# Editing a minibinder against a DUF3592 domain-containing protein

The binder covers the edge of a β-sheet, and the loops beside it, on a DUF3592 domain-containing protein from Gammaproteobacteria. This surface mixes hydrophobic side chains with arginines and glutamates.

Target sequence, possibly one domain of the protein: MDPTTLQLWSVIGTWVAGIGTVGAVITSLWFALHQNTIKLQVSAGHRILVSPGSKEPPDYCFIRVVNVGLRPARVTHVGWQVGRWRNKKHMLQTFGYPGFNDVPKALHEGEEASFMVPFVRSGGGEDWVVRFPKYIVGENSPKIIKTLKVSVHTSVGQSFKRKVERSLIEKLEESYRANNENQPTQKERG

Starting minibinder, 92 residues: DYYSAEEIIELVDKNFDEGSEIDYWLLFNYEGEIEFNIYLKVRDKNGNIIYKEEMKAYYDQEEDEDLSVEDFIKKTFKEAKERYEEIKKKYQ

Predicted complex (target, then binder):
């Protein structure tokens, strides 16, 4: 075997070793990053609550957060986003009824929290199902409701966003049409 | 395709033993998803709660094709009753 062929195989071997080393480092970093990254599954949807003796079961906006990662998470805020890329609007969701989950909420691996917003207020004021789509739409087209996402924020500044379930969007649209076709503000009366 | 609130209530009432020490709440949507939450409370002779436990069961009509909604409800209540008797023996 001539010296040039030996040099070629030596260079090839060096490249293979180099690629293998870089591959091992990248794999180790990837594994370490995934072990240390907070991972939350988030959903928001319309749910109907049945309990013993129910005749007219109440409706809720039901937000579920599950820690599917290996690292503990502290949920600090739950909110909403509507709009397209450059015209996004962000909102916070408040909770506050005794006996329901509220923020902040710690979630260890595999734990879940459910946050509930009743459609109908038990006290004075406007029902959430009436007020919320009005607030989302604002000065925009009612079609913006279809872009609604739930957002969940952690103490370390990560956010997790998910488009809400179709049935919740449909309920909010229905509510908007029913309540804003009958509430003229700056619109002419025909 | 999906059950109404009235249909879900009827199925639950049909299979719920009102005389049992089992309490529950159930969440469902019109996309075929059901979450069943069961509360088990064991009491002493004075009526004080000495042990309590929550059980959760999930169902999705599109993912659980071999299990009807009624069979899911029956199974959940059966498992809850069996668990209640188990913890009652342990803590009473």
């Amino acid at each position: 075997m001539d010296p040039t062929t030996l040099q070629l195989w030596s260079v090839i071997g060096t490249w293979v070793a180099g690629i293998g080393t870089v591959g091992a480092v990248i794999t180790s970093l990837w594994f370490a990053l995934h072990q240390n990254t907070i991972k939350l599954q988030v959903s928001a949807g319309h749910r109907i609550l049945v309990s013993p003796g129910s005749k007219e079961p109440p409706d809720y906006c039901f937000i579920r957060v599950v820690n599917v990662g290996l690292r503990p998470a502290r949920v600090t805020h739950v909110g909403w986003q509507v709009g397209r890329w450059r015209n996004k609007k962000h909102m916070l969701q408040t909770f506050g009824y005794p006996g329901f989950n509220d923020v902040p909420k710690a979630l260890h691996e595999g734990e879940e929290a459910s946050f509930m917003v009743p459609f109908v207020r038990s006290g004075g004021g406007e029902d959430w199902v009436v007020r919320f789509p009005k607030y989302i739409v604002g000065e925009n087209s009612p079609k913006i409701i279809k872009t609604l996402k739930v957002s969940v924020h952690t103490s370390v500044g990560q956010s997790f966003k998910r488009k809400v379930e179709r049935s919740l969007i449909e309920k909010l649209e229905e509510s908007y049409r029913a309540n804003n076709e009958n509430q003229p503000t700056q619109k002419e009366r025909g | 395709d999906y059950y109404s609130a009235e249909e879900i209530i009827e199925l639950v009432d049909k299979n719920f033993d009102e005389g049992s020490e089992i309490d529950y709440w159930l969440l469902f949507n019109y996309e075929g998803e059901i979450e069943f939450n069961i509360y088990l409370k064991v009491r002493d002779k004075n009526g004080n709660i000495i042990y309590k436990e929550e059980m959760k069961a999930y169902y999705d009509q599109e993912e659980d094709e071999d299990l009807s909604v009624e069979d899911f409800i029956k199974k959940t209540f059966k498992e809850a009753k069996e668990r209640y008797e188990e913890i009652k023996k342990k803590y009473q």

The binder's first strand pairs with the target's edge through backbone hydrogen bonds to I48 and V50. Its first helix lies against target V50 and P57, and its second and third strands form salt bridges with target R47, R64 and E112.

Nothing here is measured: a model predicts each structure, and its score for the interface decides each outcome. Every mutant is made from and compared with the working design, the best so far. Edited positions always belong to the binder.

## L26I and Y30M

L26, in the first strand, rests against target V50 and shares a backbone hydrogen bond with it, while loop residue Y30 touches target I48. Predicted binding is far weaker, and the model cannot place the binder reliably. A β-branched isoleucine may fit poorly at 26, but either edit could be responsible.

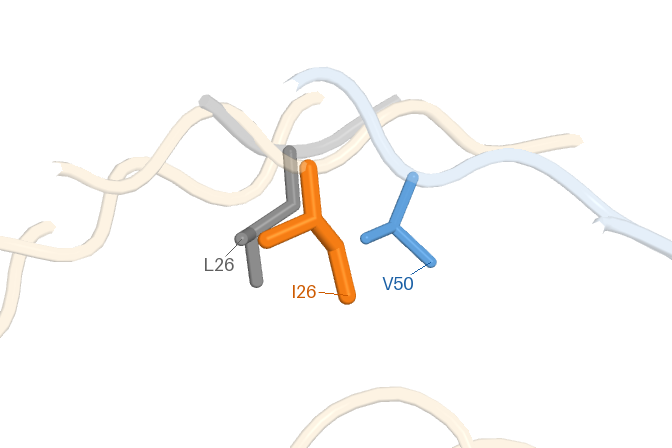
L26I beside target V50, with the old side chain gray, the new one orange and the target blue. Here and below, any dashes link polar atoms that lie close in one sampled model; some don't hold up in repeat predictions, and the text doesn't count them.

## L27H

L27, in the first strand, lies among target R47, L49 and F62. Histidine brings a large predicted loss. No dependable binding mode remains, probably because a polar ring suits this mostly hydrophobic patch poorly.

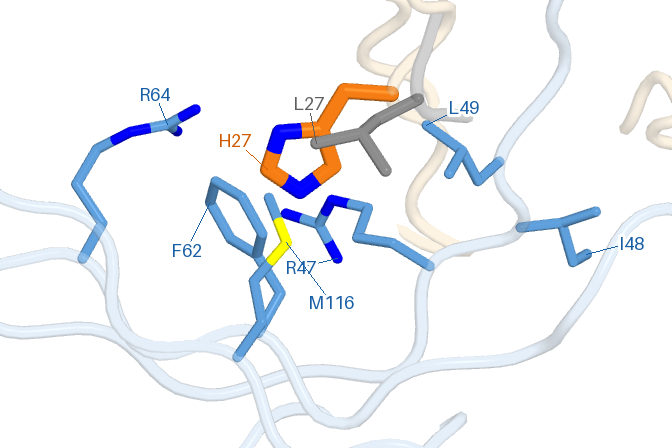
L27H overlaid on the earlier pose, with target residues including R47, L49 and F62.

## F16Y and W25R

Loop residue F16 grazes target P52, and W25 in the first strand covers target L49 and M116. The pair is predicted to stabilize the complex, and both edits enter the working design.

Y16 now sits against P52, while R25 keeps the L49 contact and reaches target F100. Arginine can pack with its aliphatic stem and leave its charge in water, which may suit this site, though the gain could come from either edit.

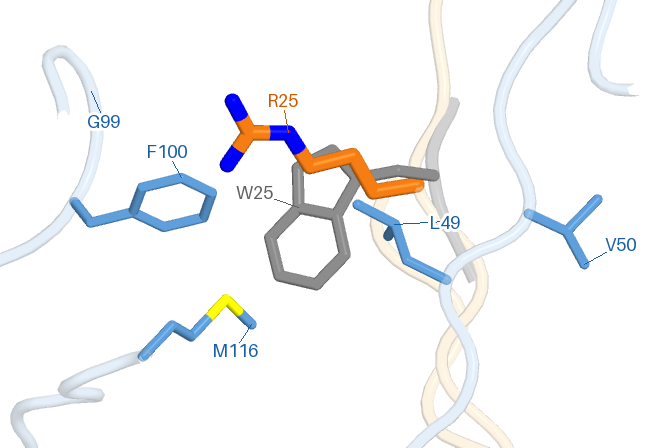
W25R with target residues including L49, F100 and M116.

## L27F and N29W

L27 now touches target R47, L49, F62 and M116, and N29, further along the strand, leans on R47. This mutant is far inferior by the score.

Both aromatic rings keep those partners, but binder Y30 loses target I48, and binder R25 trades target F100 for S51. The added bulk may shift how the strand is seated.

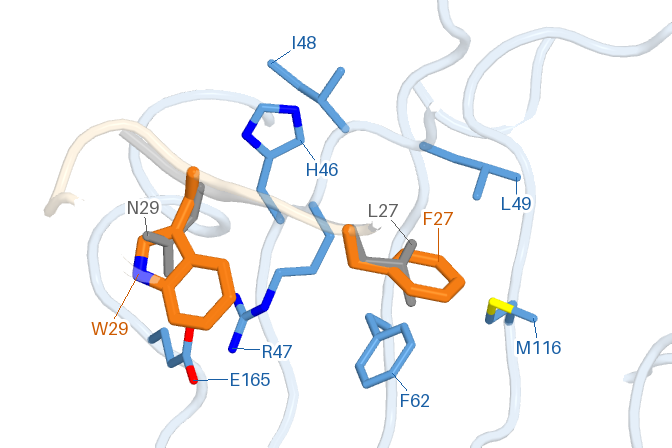
L27F and N29W with target residues including R47, L49, F62 and M116.

## I9L, L26E, L27A and F72Y

I9, in the first helix, contacts target V50 and P57. L26 pairs with V50, L27 fills the patch around target L49 and F62, and F72 in the second helix has no lasting target contact. The edits are predicted to destabilize the complex severely.

The binder's placement becomes uncertain. A charge beside V50 and a shortened side chain at 27 are plausible causes, though neither is tested alone.

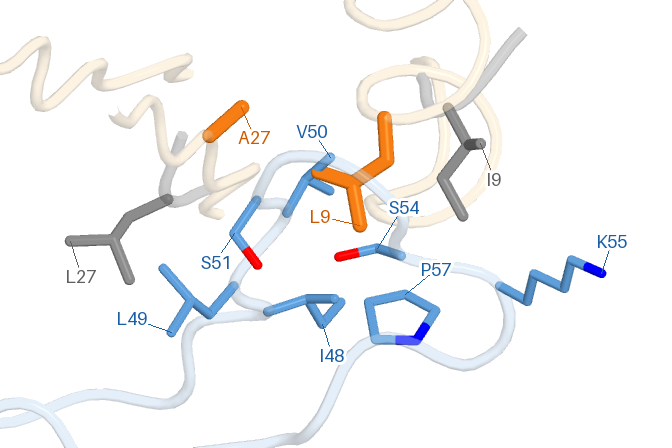
L27A and I9L overlaid on the earlier pose, near target L49, V50 and P57.

## N29D

N29 rests against target R47. With aspartate there, predicted binding is much weaker.

D29 forms a salt bridge with R47, but it also lies close to target E165. Repulsion from that glutamate, or the cost of partly burying a charge, may outweigh the new ion pair.

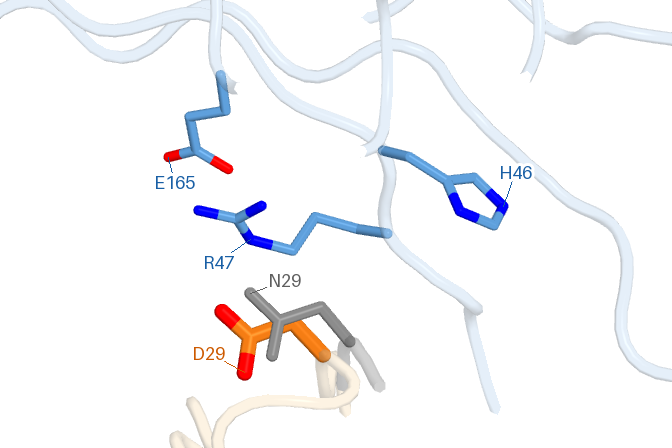
N29D with target H46, R47 and E165.

## E35M

E35, in the second strand, pairs with target R64 in the starting design; in the working design it sits near the like charge of target E112. Methionine gives a predicted gain and is carried forward.

M35 lies against target F62, and binder Y58 gains packing and a hydrogen bond with R64. Binder R25 exchanges target F100 for S51. Replacing a repulsion with a hydrophobic contact likely explains the improvement.

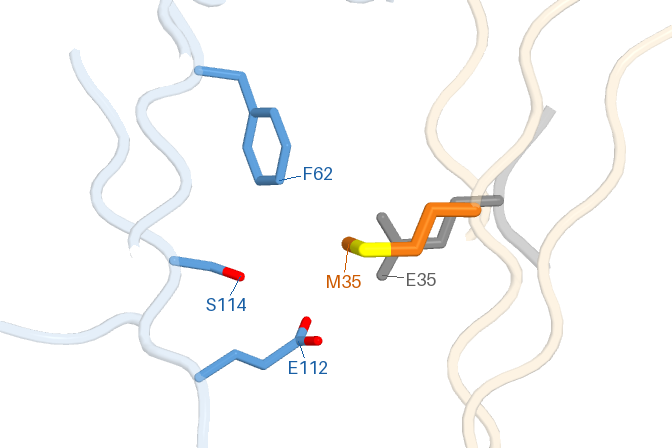
E35M with target F62, E112 and S114.

## A5I, E31Y, M35V and Y58Q

A5 in the first helix touches target P57, loop residue E31 brushes target S167, and M35 meets target F62. Y58, in the third strand, hydrogen-bonds to target R64 and E112 and lies along R64. The result is a large predicted loss.

I5 adds target I48 and Y31 settles on S167, but V35 no longer reaches F62, and Q58 keeps the hydrogen bonds without the packing. The lost packing may matter more than the additions.

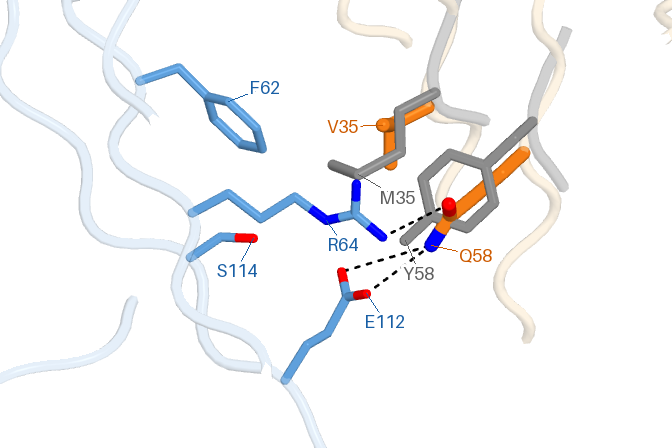
Y58Q and M35V with target F62, R64, E112 and S114.

## A5E and S20V

A5 contacts target P57, while loop residue S20 has no regular partner on the target. Predicted binding is essentially unchanged, and neither edit is kept.

E5 adds target I48 but approaches the negative target D59, and binder Y58 loses its hydrogen bond to target R64. V20 gains no steady contact. These effects may roughly cancel.

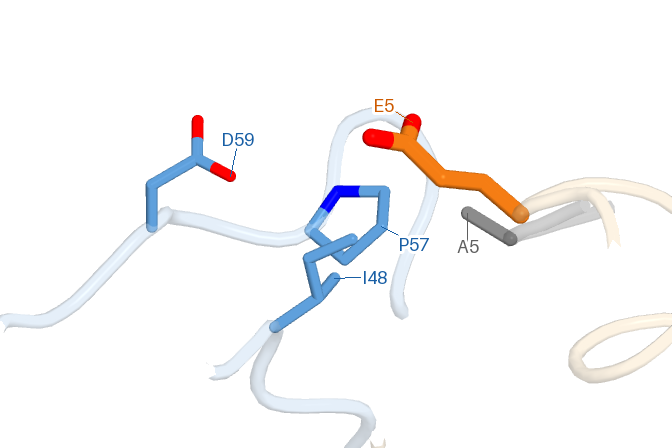
A5E with target I48, P57 and D59.

## N29D

N29 still leans on target R47 in the working design, which now carries M35. Aspartate is again far inferior by the score.

The salt bridge to R47 returns, as does the proximity to target E165. The repeat suggests that a new charge must suit all its neighbours.

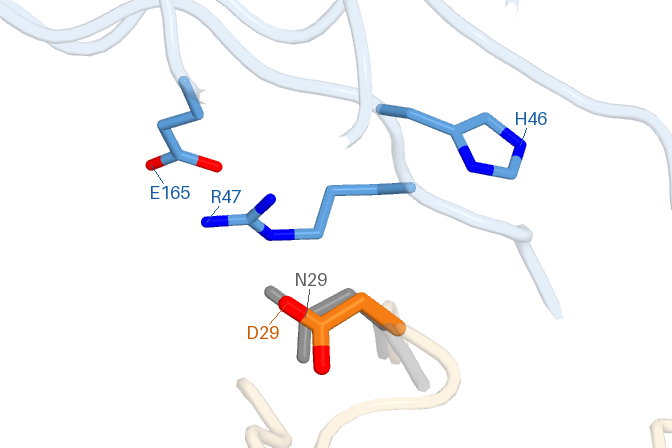
N29D beside target R47, H46 and E165.

## D23I

D23, early in the first strand, makes only glancing contact with target P52. Isoleucine is predicted to destabilize the complex greatly.

The model finds no reliable arrangement of the two chains. So faint an original contact does not explain this.

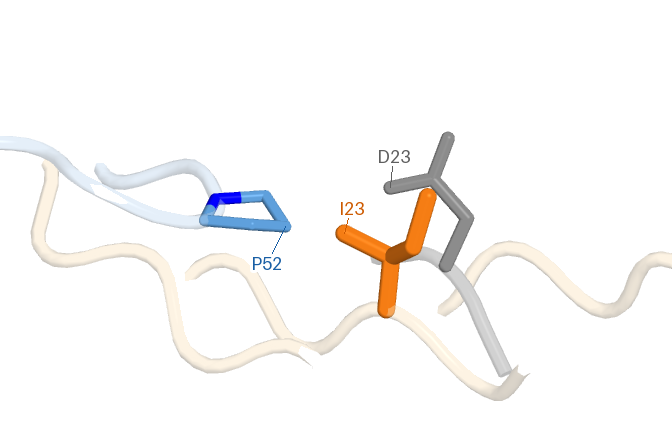
D23I overlaid on the earlier pose, beside target P52.

## E10K, N15Y, F36L and N37I

E10 and N15 lie in the first helix, F36 and N37 in the second strand, and none contacts the target consistently. Predicted binding is stronger, so all four edits join the working design.

Of the new residues only I37 reaches the target, at F100, which binder L27 now touches too. A larger hydrophobic cluster is a reasonable explanation, but the other edits may contribute through the binder's fold.

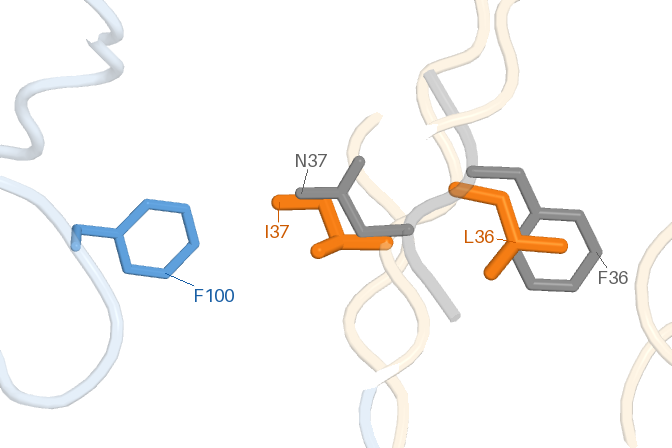
N37I and F36L with target F100.

## L26H

L26 holds target V50 through both backbone and side chain. Histidine causes a large predicted loss, leaving the binder without a well-defined position.

Since histidine has the same backbone groups for hydrogen bonding, the problem probably lies in its side chain's shape or polarity.

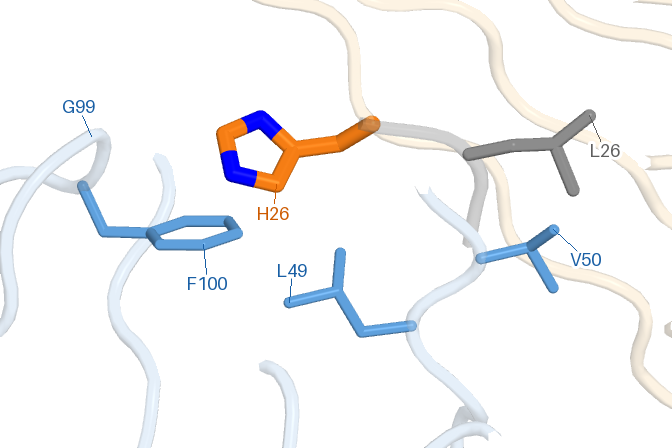
L26H with target L49, V50, G99 and F100.

## I8G, I9W, Y24F and R25A

In the first helix, I8 skims target V50 and I9 contacts V50 and P57. In the first strand, Y24 spans target V50 to P52 and hydrogen-bonds to the S51 backbone, while R25 touches target L49 and S51. Predicted binding becomes far weaker.

No trustworthy complex emerges. Glycine may loosen the helix, tryptophan may crowd it, and the strand loses a hydroxyl and a long side chain; these effects cannot be separated.

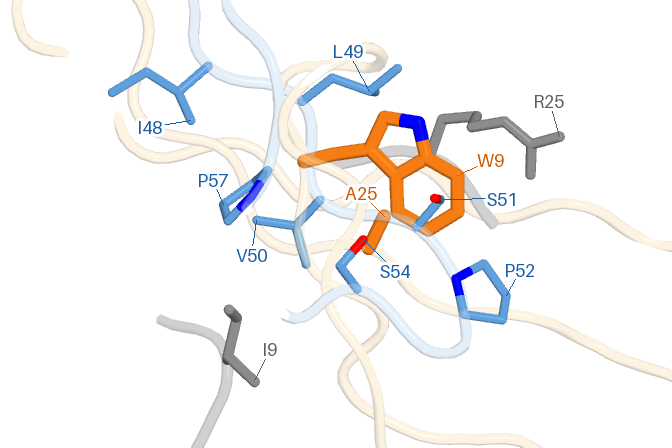
I9W and R25A overlaid on the earlier pose, near target L49, V50, S51 and P57.

## Y24K and F28E

Y24 lies along target V50 to P52. F28, in the same strand, covers target I48 and V50 and pairs with the I48 backbone. By the score, the mutant is greatly inferior.

Its docking is uncertain, plausibly because charges replace two rings that cover hydrophobic surface.

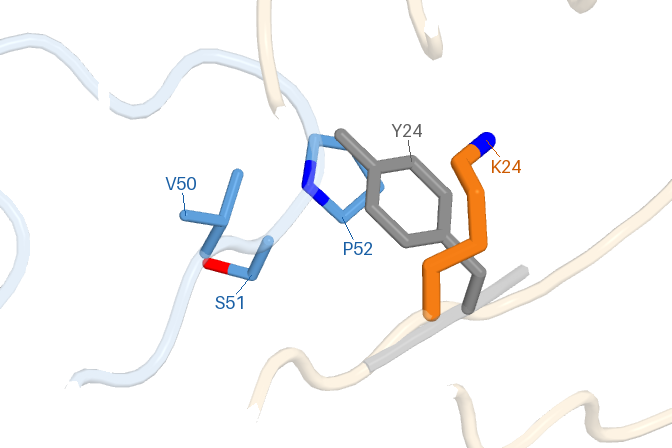
Y24K overlaid on the earlier pose, with target V50, S51 and P52.

## R25G, F28Y, M35V and Y58I

On the target, R25 contacts L49 and S51, F28 contacts I48 and V50, M35 meets F62, and Y58 engages R64 and E112. Together the edits are predicted to destabilize the complex sharply.

The model settles on no convincing placement. Glycine may weaken the pairing strand, but with all three strands altered, no single edit can be blamed.

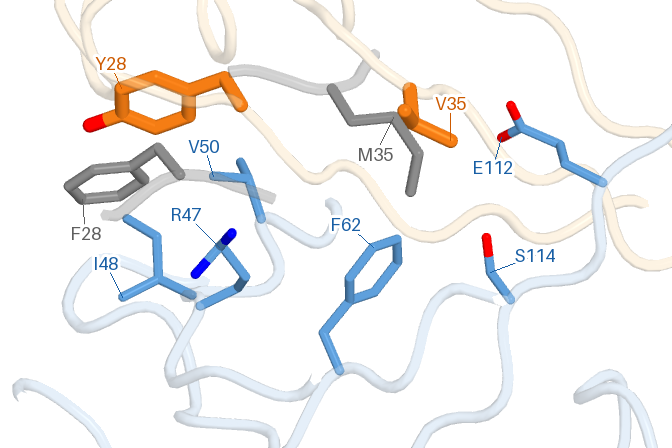
F28Y and M35V with target residues including I48, V50 and F62.

## F28W

F28 sits across target I48 and V50. Tryptophan makes predicted binding weaker, though not drastically.

W28 keeps the backbone hydrogen bond and packing with I48 but loses V50, while binder I9 picks up target K55. The larger ring seems less able to rest on I48 and V50 at once.

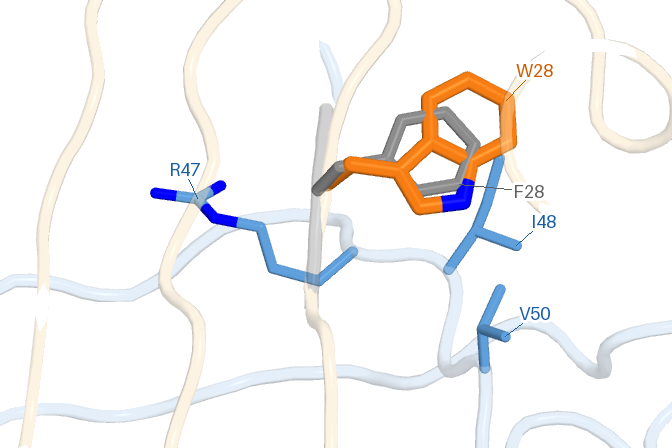
F28W with target R47, I48 and V50.

## I9S, R25L, L26I and N29W

I9 and L26 both contact target V50, with I9 also on P57; R25 touches target L49 and S51, and N29 target R47. A large predicted loss follows.

The binding mode is unresolved. L26I and N29W each appear in earlier losing mutants, though never alone, and serine at 9 probably gives up hydrophobic packing.

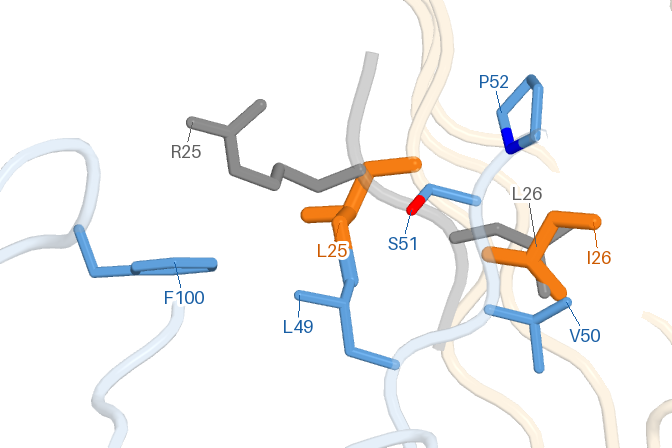
R25L and L26I with target residues including L49, V50 and S51.

## The final design

The best design carries E10K, N15Y, F16Y, W25R, E35M, F36L and N37I. Its predicted binding is far stronger than the starting design's, and its interface is modelled with confidence.

Final sequence: DYYSAEEIIKLVDKYYDEGSEIDYRLLFNYEGEIMLIIYLKVRDKNGNIIYKEEMKAYYDQEEDEDLSVEDFIKKTFKEAKERYEEIKKKYQ

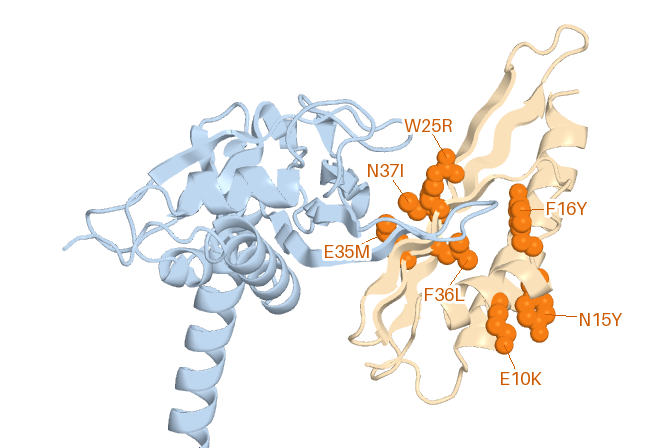
The final complex, with the target pale blue, the binder pale orange and side chains that differ from the start as orange spheres.

## What this target wants from a binder

The predictions favor a strand whose positions 26 and 28 pair with the backbone of target V50 and I48. They prefer leucine at 26 and 27, phenylalanine at 28 and neutral asparagine at 29. Y24 adds packing and a hydrogen bond to target S51, and I9 covers target V50 and P57.

Around this core, the favored designs extend nonpolar contact. Methionine at 35, long enough to reach target F62, is the one gain traced to a single edit. Y16 on target P52, R25 on target L49 and I37 on target F100 are supported only in combinations. Polar contacts complete the modelled interface: binder E33 with target R47, and binder K56 and Y58 with target E112.

The predictions argue against polar or charged side chains at 26 to 28, bulkier rings at 27 to 29, and isoleucine in place of D23. They also disfavor acids at 29 and 35, near target E165 and E112, even where a salt bridge is available.